# An antibody Fv at the loops of cytochrome c-551

The starting design is an antibody Fv whose heavy chain (HC) and light chain (LC) both rest against surface loops of cytochrome c-551. Every structure and outcome described here is computed rather than measured.

Target sequence: MKKILIPMLALGGALAMQPALAQDGEALFKSKPCAACHSVDTKMVGPALKEVAAKNAGVEGAADTLALHIKNGSQGVWGPIPMPPNPVTEEEAKILAEWVLSLK

Starting design: VH: QVQLQQSGPRLVRPSQTLSLTCAISGDSGDSTVQAWSWIRQSPSRGLEWLGRTFFVLQWYNDYAVSVKSRITVNPDTSRNQFTLQLNSVTPEDTALYYCARENPGDDDLYAEYWGQGTLVTVSS VL: QSALTQPASVSGSPGQSITISCTGTSSDIGRYDDVSWYQQHPDKAPKVLLYDVSKRPSGVSSRFSGSKSGNTASLTISGLQAEDQADYHCSSPASGNETVFGGGTKLTVL

Predicted complex (target, then binder):
């Protein structure tokens, strides 16, 4: 094992390569079927992602709840049109949820 | 442009299953949500939504609580049709039955296209 | 079931504006912004006038407008005309993902 770039304080702006998943929420969104029903700014079949972020602002546990909805699907949250389960891992669902909640 | 044509019996005996069929033509194919429902109307209860079958990346069914234990709505995509089955009917199920195609609004579905209606009498 | 409450009848003269109310609960109209309104002439299937509280499908006159406050939605028909004489029904999604209708309102144009 070699040069583990231990974080912490690995200073290192040069090695501030983000974990691909944490910085790639938008890329995950585009690579999954999300864009068939969502956009960031405009309502489509599903709510605009900025509206999801706004509705959940200040809500305790929102990231975990949204990740669960992304992975397992949801219905009745916004109306009877459901979001089906998405083909994502639990970690990918969390990355997507945190990205969505960061939108303003 | 979308047209719905209903067929099925007009008289059903108590305790039998009411089965109706709705044929769909003129489909534009624009929507990522495709939803089909049954709604009935009687003088005593007015319009009463019964249920829908719909496709949002997979098939779903939603049913009114009042009939949930007795109803099935099924798509038949190979024939461009969908069906209603209502089991164990009583005279209180006598009504004018409509099929409808529902379009998405923002977060809901609304019935934009309606069939011609089928008056079904449940009587011995 | 929790039906939505509408007046049984309303009337108006040609040229007037009239309003039909539709009152529900926090489980339906108060929960969602998705009220729809349907017009039904005798012996015809209903026809959608409004969805999402106030949006008109293509071909529906701008004389029909909608609003909502709390648990009550309203349909307003301005410039009343003889052909507006019909039954009017409201609907809303409700908890449990079902749709509920109001009891209907007969509009008479005098």
């Amino acid at each position: 094992m070699k040069k583990i770039l231990i974080p912490m304080l690995a200073l290192g702006g040069a090695l501030a390569m983000q974990p691909a998943l944490a910085q790639d929420g938008e890329a995950l969104f585009k690579s999954k079927p999300c864009a068939a029903c969502h956009s960031v700014d405009t309502k489509m079949v599903g709510p605009a992602l900025k509206e999801v972020a706004a509705k959940n602002a200040g809500v305790e546990g929102a990231a975990d709840t949204l990740a669960l909805h992304i992975k397992n699907g949801s219905q009745g949250v916004w109306g009877p049109i459901p979001m089906p389960p998405n083909p994502v891992t639990e970690e990918e669902a969390k990355i997507l949820a945190e990205w969505v909640l960061s939108l303003k | 442009q979308v047209q719905l044509q209903q067929s099925g019996p007009r008289l059903v005996r108590p305790s039998q299953t009411l089965s109706l069929t709705c044929a769909i033509s003129g489909d534009s194919g624009d929507s990522t949500v495709q939803a089909w429902s049954w709604i009935r109307q009687s003088p005593s209860r007015g319009l009463e939504w019964l249920g829908r079958t719909f496709f949002v990346l997979q098939w779903y069914n939603d049913y009114a609580v009042s009939v949930k234990s007795r109803i099935t709505v099924n798509p038949d995509t190979s024939r461009n049709q969908f069906t209603l089955q209502l089991n164990s009917v009583t005279p209180e199920d006598t009504a004018l039955y409509y099929c409808a195609r529902e379009n998405p609004g923002d977060d809901d579905l609304y019935a934009e296209y309606w069939g011609q209606g089928t008056l079904v009498t449940v009587s011995s | 079931q929790s039906a939505l409450t509408q007046p049984a009848s309303v009337s108006g003269s040609p040229g007037q504006s009239i309003t039909i109310s539709c009152t529900g609960t926090s489980s339906d109209i108060g929960r969602y912004d998705d009220v729809s309104w349907y017009q039904q002439h005798p012996d015809k299937a209903p026809k959608v006038l409004l969805y999402d509280v106030s949006k008109r499908p293509s071909g529906v006159s701008s004389r029909f407008s909608g609003s909502k406050s709390g648990n009550t939605a309203s349909l307003t028909i301005s410039g009343l005309q003889a052909e507006d004489q019909a039954d009017y029904h409201c609907s809303s999604p409700a908890s449990g993902n079902e749709t509920v209708f109001g009891g209907g309102t007969k509009l008479t144009v005098l």

Numbering runs sequentially along each chain, and residues without an HC or LC label belong to the target. CDR-H2 lies over P82 and P84, while CDR-H3 reaches from K43 across to W78, P80 and I81. HC V33 leans on V45, and the light chain meets the stretch from Q75 to G79. Each variant is made from the best design so far, called the baseline, and compared with it.

## Contacts around the two target loops

The first variant is HC Y60V + LC R31L. In the baseline, HC Y60 lies against P82 and P84, and LC R31 hydrogen-bonds to the G76 backbone. One would expect this variant to bind more weakly than the baseline. It has no reliable modelled placement, so the loss cannot be traced to either contact.

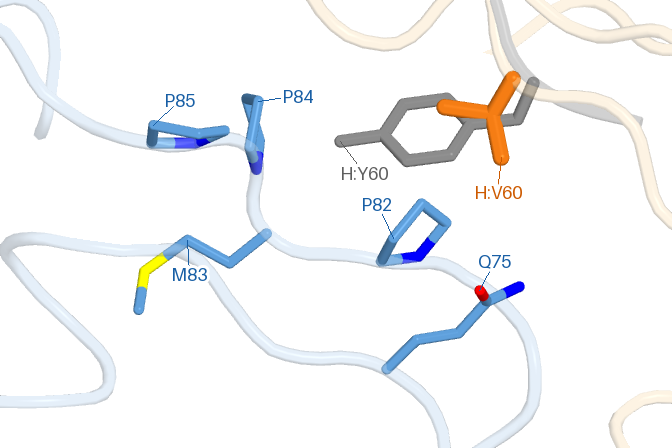
HC Y60V is shown near Q75 and P82 to P85, with the old side chain gray, the new one orange and target residues blue. Here and below, any dashes link polar atoms that lie close in one sampled model; the discussion ignores those that don't recur across predictions.

HC R52T + HC Q58L replaces two CDR-H2 residues, an arginine that grazes P80 and a glutamine that rests on P84. Predicted affinity goes down. The position of the Fv is uncertain, leaving no contacts to explain why.

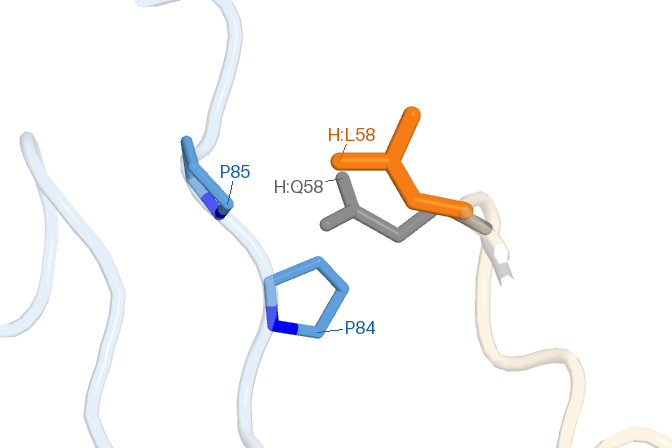
HC Q58L is shown beside P84 and P85.

HC D106W + LC R31H changes a CDR-H3 aspartate that touches K43 and makes a backbone hydrogen bond to it, along with the arginine bonded to G76. According to the prediction, the pair makes the binder worse at holding the target. No dependable complex emerges, and either the bulky tryptophan or the missing arginine could be responsible.

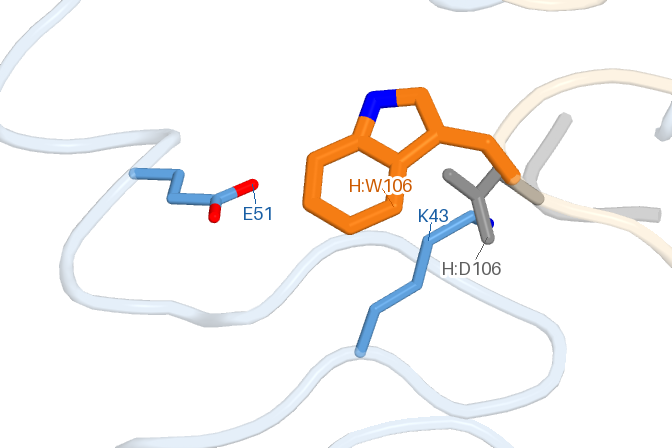
HC D106W is shown with K43 and E51.

HC Y60H alters only the tyrosine over P82 and P84. With this mutation, the binder is predicted to grip worse. The new geometry is unresolved, but prolines often stack against aromatic rings, and the smaller, more polar histidine may be a poorer partner.

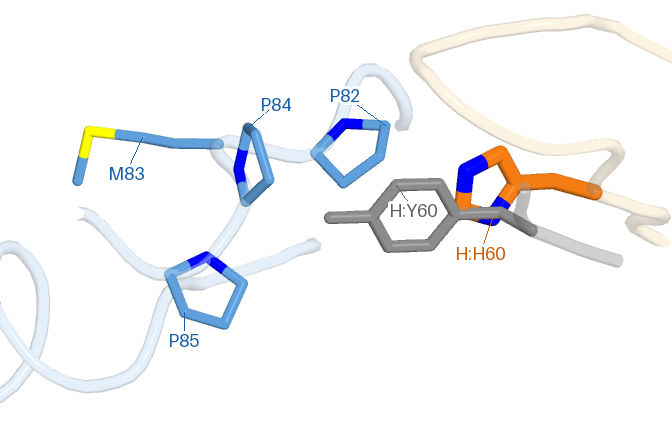
HC Y60H is shown alongside P82 to P85.

HC D107G + LC Y32L replaces an aspartate that forms a salt bridge with K43 and contacts W78, and a tyrosine that hydrogen-bonds to the G76 backbone while lying against W78 and G79. The computed call is that binding is down. No trustworthy pose results, perhaps because contact with both loops is reduced at once.

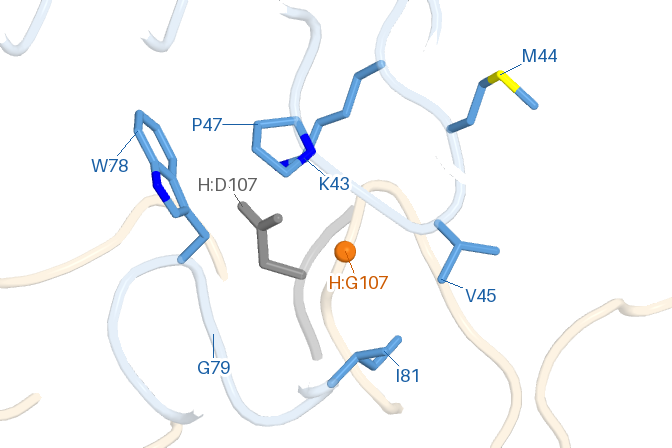
HC D107G is shown among residues including K43, P47, W78 and I81.

HC Q58K + LC N97Y changes the glutamine on P84 and a CDR-L3 asparagine hydrogen-bonded to Q75. The pair is predicted to be unfavorable for binding. Without a settled pose the cause stays open, and the starting design remains the baseline.

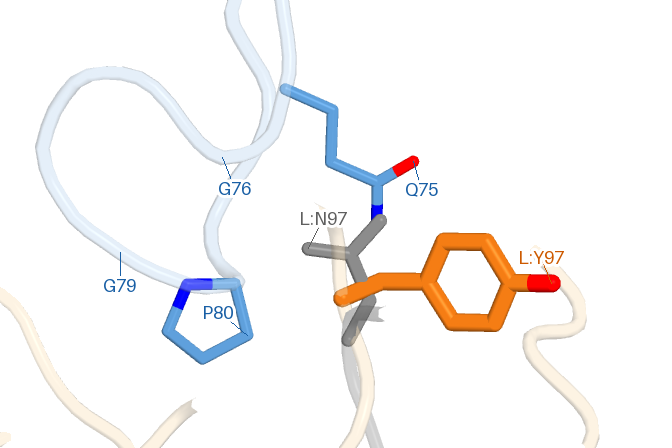
LC N97Y is shown near Q75, G76, G79 and P80.

## CDR-H3 and the surface from K43 to P80

HC D107Y exchanges the aspartate that pairs with K43 and touches W78 for an aromatic residue. This variant is expected to bind more tightly, and it becomes the baseline. The tyrosine lies against K43, P47 and W78, hydrogen-bonds to E51, and forms a main-chain hydrogen bond with I81. Filling the space between the loops appears to be worth more than the salt bridge.

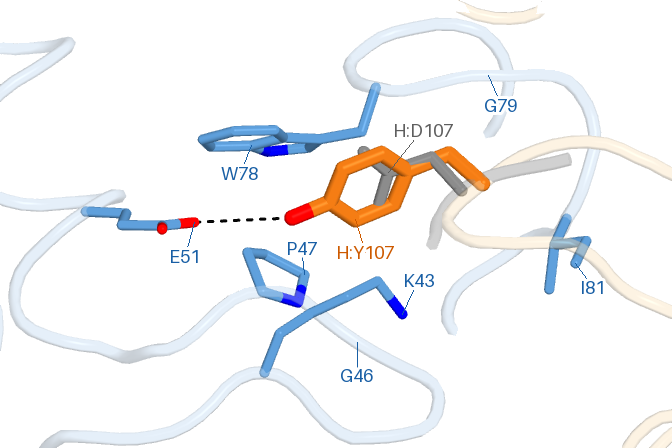
HC D107Y is shown with neighbors including K43, P47, E51, W78 and I81.

HC F54L + HC Y107M replaces that tyrosine, along with a CDR-H2 phenylalanine resting on P82. Predicted affinity goes up, and both mutations are carried forward. The leucine keeps the P82 contact, while the methionine fits against K43, G46, P47 and W78 and makes main-chain hydrogen bonds with M44 and V45. The tyrosine's bonds to E51 and I81 disappear, as do the HC D106 bond to K43 and the contacts of HC T32 with V45 and HC D108 with P80. A flexible hydrophobic side chain may let CDR-H3 seat better, although neither mutation can be credited alone.

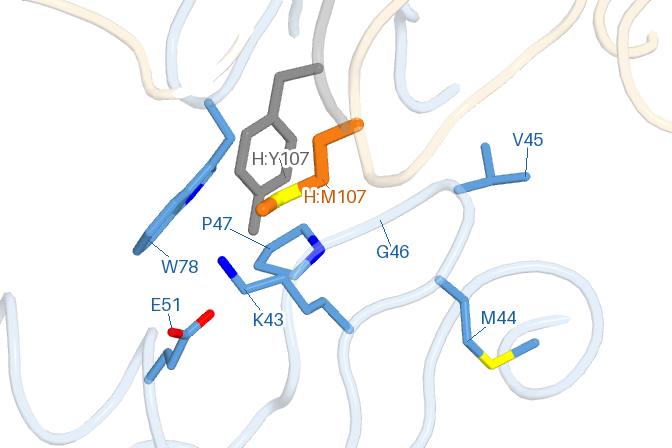
HC Y107M is shown with K43 to P47, E51 and W78.

HC D106R reverses the charge of a residue lying against K43. According to the prediction, it makes the binder far worse at holding the target. The arginine nevertheless gains a salt bridge with E51, both it and HC G105 make backbone hydrogen bonds to K43, and HC T32 regains V45. However, HC M107 loses its main-chain bond with M44. That loss, or the positive charge beside K43, may outweigh the gains.

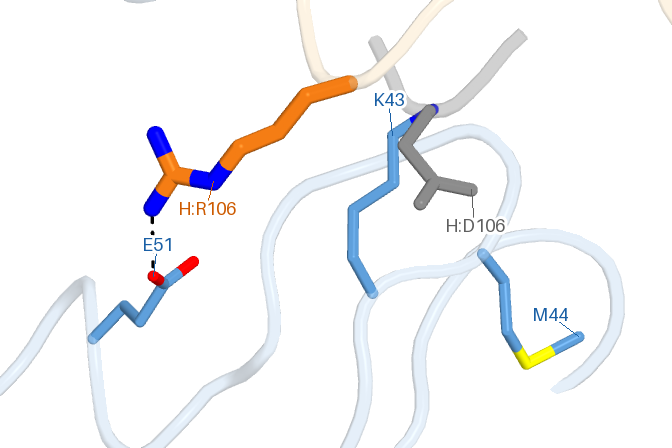
HC D106R is shown near K43, M44 and E51.

HC G105V + LC P93F changes a glycine that brushes M44 and V45 and a CDR-L3 proline in contact with P80. With this pair, the binder is predicted to grip better, and both mutations enter the baseline. The phenylalanine covers G76, G79 and P80, whereas the valine only skims M44. Elsewhere, HC D106 gains a main-chain bond with M44, LC D34 meets P80 and LC D52 forms a salt bridge with K43, while LC N97 loses its bond to Q75. Glycines leave the target backbone accessible to a flat ring, which suggests a role for the phenylalanine, but its effect is not isolated.

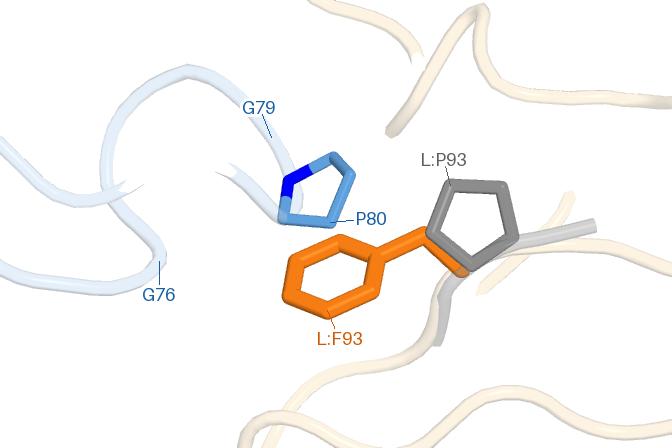
LC P93F is shown against G76, G79 and P80.

## CDR-H2 and the prolines P82 and P84

HC Y60S shortens the tyrosine, which now contacts Q75 and P82. The computed call is weaker binding. Serine scarcely reaches P82, and together with the histidine and valine variants this suggests that the position needs a large ring.

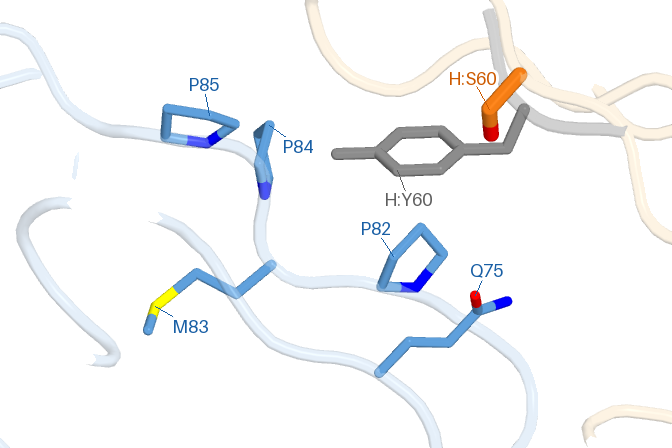
HC Y60S is shown near Q75 and P82 to P85.

HC V56A + HC D106F replaces a valine resting on P82 and P84, and the aspartate that touches K43 and shares a main-chain bond with M44. The pair is predicted to be strongly unfavorable. Alanine makes only faint contact with the prolines, and phenylalanine stays against K43 without the M44 bond. Either loss could matter, though the result agrees with a preference for aspartate at HC 106.

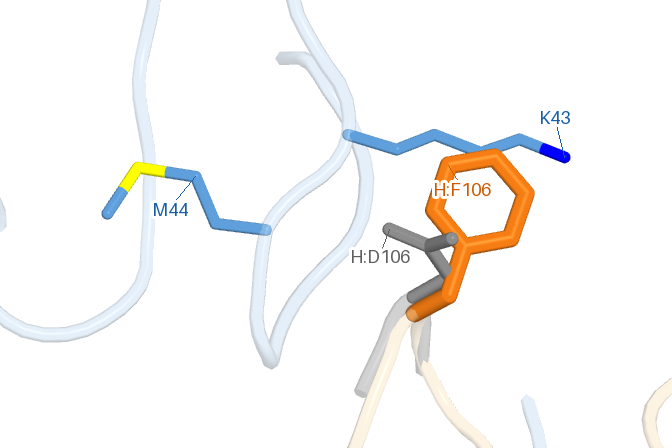
HC D106F is shown beside K43 and M44.

HC T32A + HC V56K changes a CDR-H1 threonine at the fringe of helical residues A36 and C37, and the same valine over the prolines. One would expect this variant to bind more weakly. The alanine has no persistent contact, while the lysine lies along I81 and P84 and hydrogen-bonds to the P82 backbone. Meanwhile, HC V33 loses V45, HC D106 its M44 bond and HC M107 its W78 contact, suggesting that the pair disturbs the wider fit.

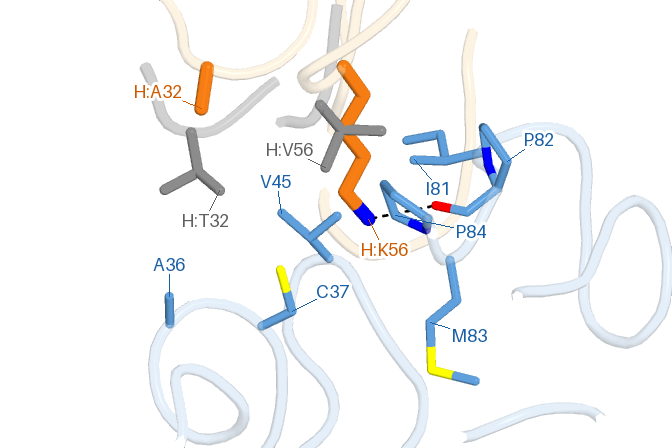
HC T32A and HC V56K are shown with A36, C37, V45 and I81 to P84.

HC Q58M replaces a glutamine that now only grazes P84 and P85. Predicted affinity is about level, and the baseline is kept. Methionine is just as peripheral, so this position seems to contribute little in the current pose.

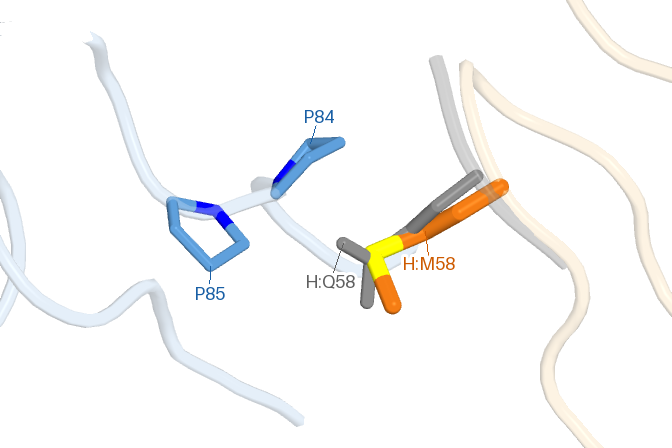
HC Q58M is shown beside P84 and P85.

## Heavy and light chains around K43

HC R52F + HC M107I changes the arginine at the edge of P80 and the methionine set against K43, G46, P47 and W78. According to the prediction, the binder is no better or worse at holding the target, and neither mutation is retained. Phenylalanine remains marginal to P80. Isoleucine keeps G46, P47, W78 and the main-chain bond with M44, but not K43. HC T32 gains V45, HC D106 loses its M44 bond, and K43 parts from both LC D52 and the like-charged LC K55. Another hydrophobic residue thus seems tolerable at HC 107, although opposing effects may cancel.

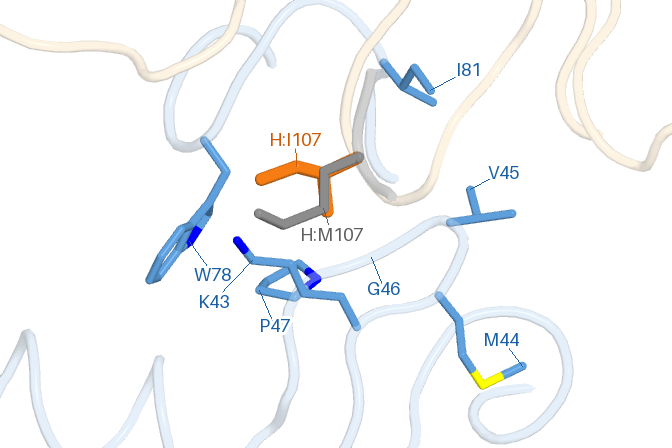
HC M107I is shown with K43 to P47, W78 and I81.

LC K55E reverses the charge of a CDR-L2 lysine that sits close to the positive K43. The mutation is predicted to be unfavorable for binding. Although an acid might seem a natural partner for K43, the glutamate makes no lasting target contact, and the contacts do not explain the decline.

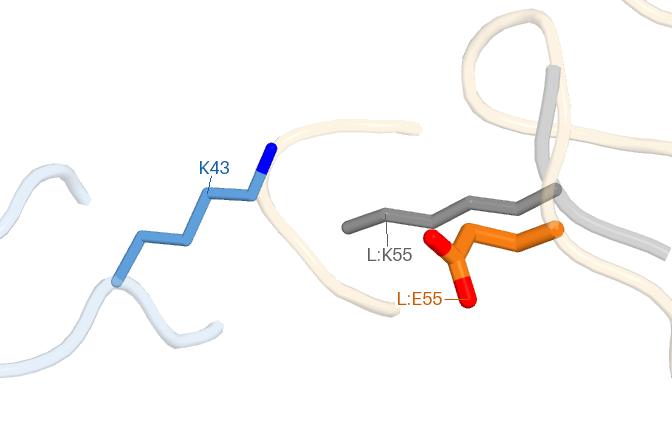
LC K55E is shown with K43.

## The interface as a whole

The best design carries HC F54L + HC G105V + HC D107M + LC P93F. It is predicted to bind far better than the starting design, with moderate confidence in the modelled interface.

Final design: VH: QVQLQQSGPRLVRPSQTLSLTCAISGDSGDSTVQAWSWIRQSPSRGLEWLGRTLFVLQWYNDYAVSVKSRITVNPDTSRNQFTLQLNSVTPEDTALYYCARENPVDMDLYAEYWGQGTLVTVSS VL: QSALTQPASVSGSPGQSITISCTGTSSDIGRYDDVSWYQQHPDKAPKVLLYDVSKRPSGVSSRFSGSKSGNTASLTISGLQAEDQADYHCSSFASGNETVFGGGTKLTVL

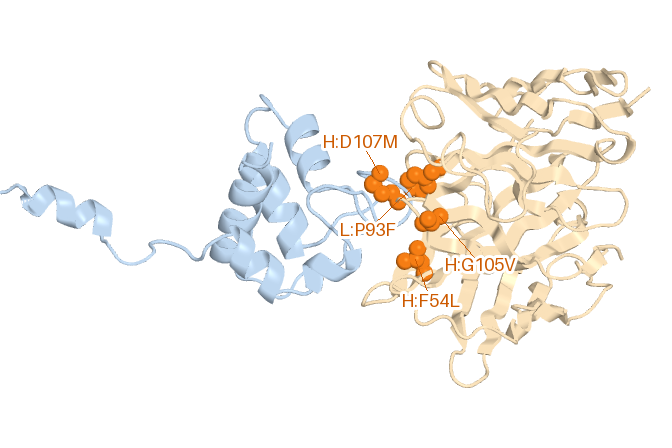
The whole final complex is shown with the target pale blue, the binder pale orange and side chains that differ from the start as orange spheres.

The predictions favor hydrophobic and aromatic cover for this target's proline- and glycine-rich loops. HC 107 suits a sizeable uncharged residue, such as methionine, against P47 and W78. The surface from G76 to P80 is met by the rings of LC Y32 and LC F93, supported by HC L109 and LC D34. Over P82 and P84, the favored arrangement is tyrosine at HC 60 with aliphatic residues at HC 54, HC 56 and HC 57, while HC V33 spans V45 and I81.

Near K43, the predictions favor keeping HC D106, the main-chain bonds from CDR-H3 to M44, the LC D52 salt bridge and, despite its charge, LC K55. They argue against shrinking HC Y60 or putting arginine at HC 106. Less directly, paired mutations also count against bulky rings at HC 106 and alanine or lysine at HC 56.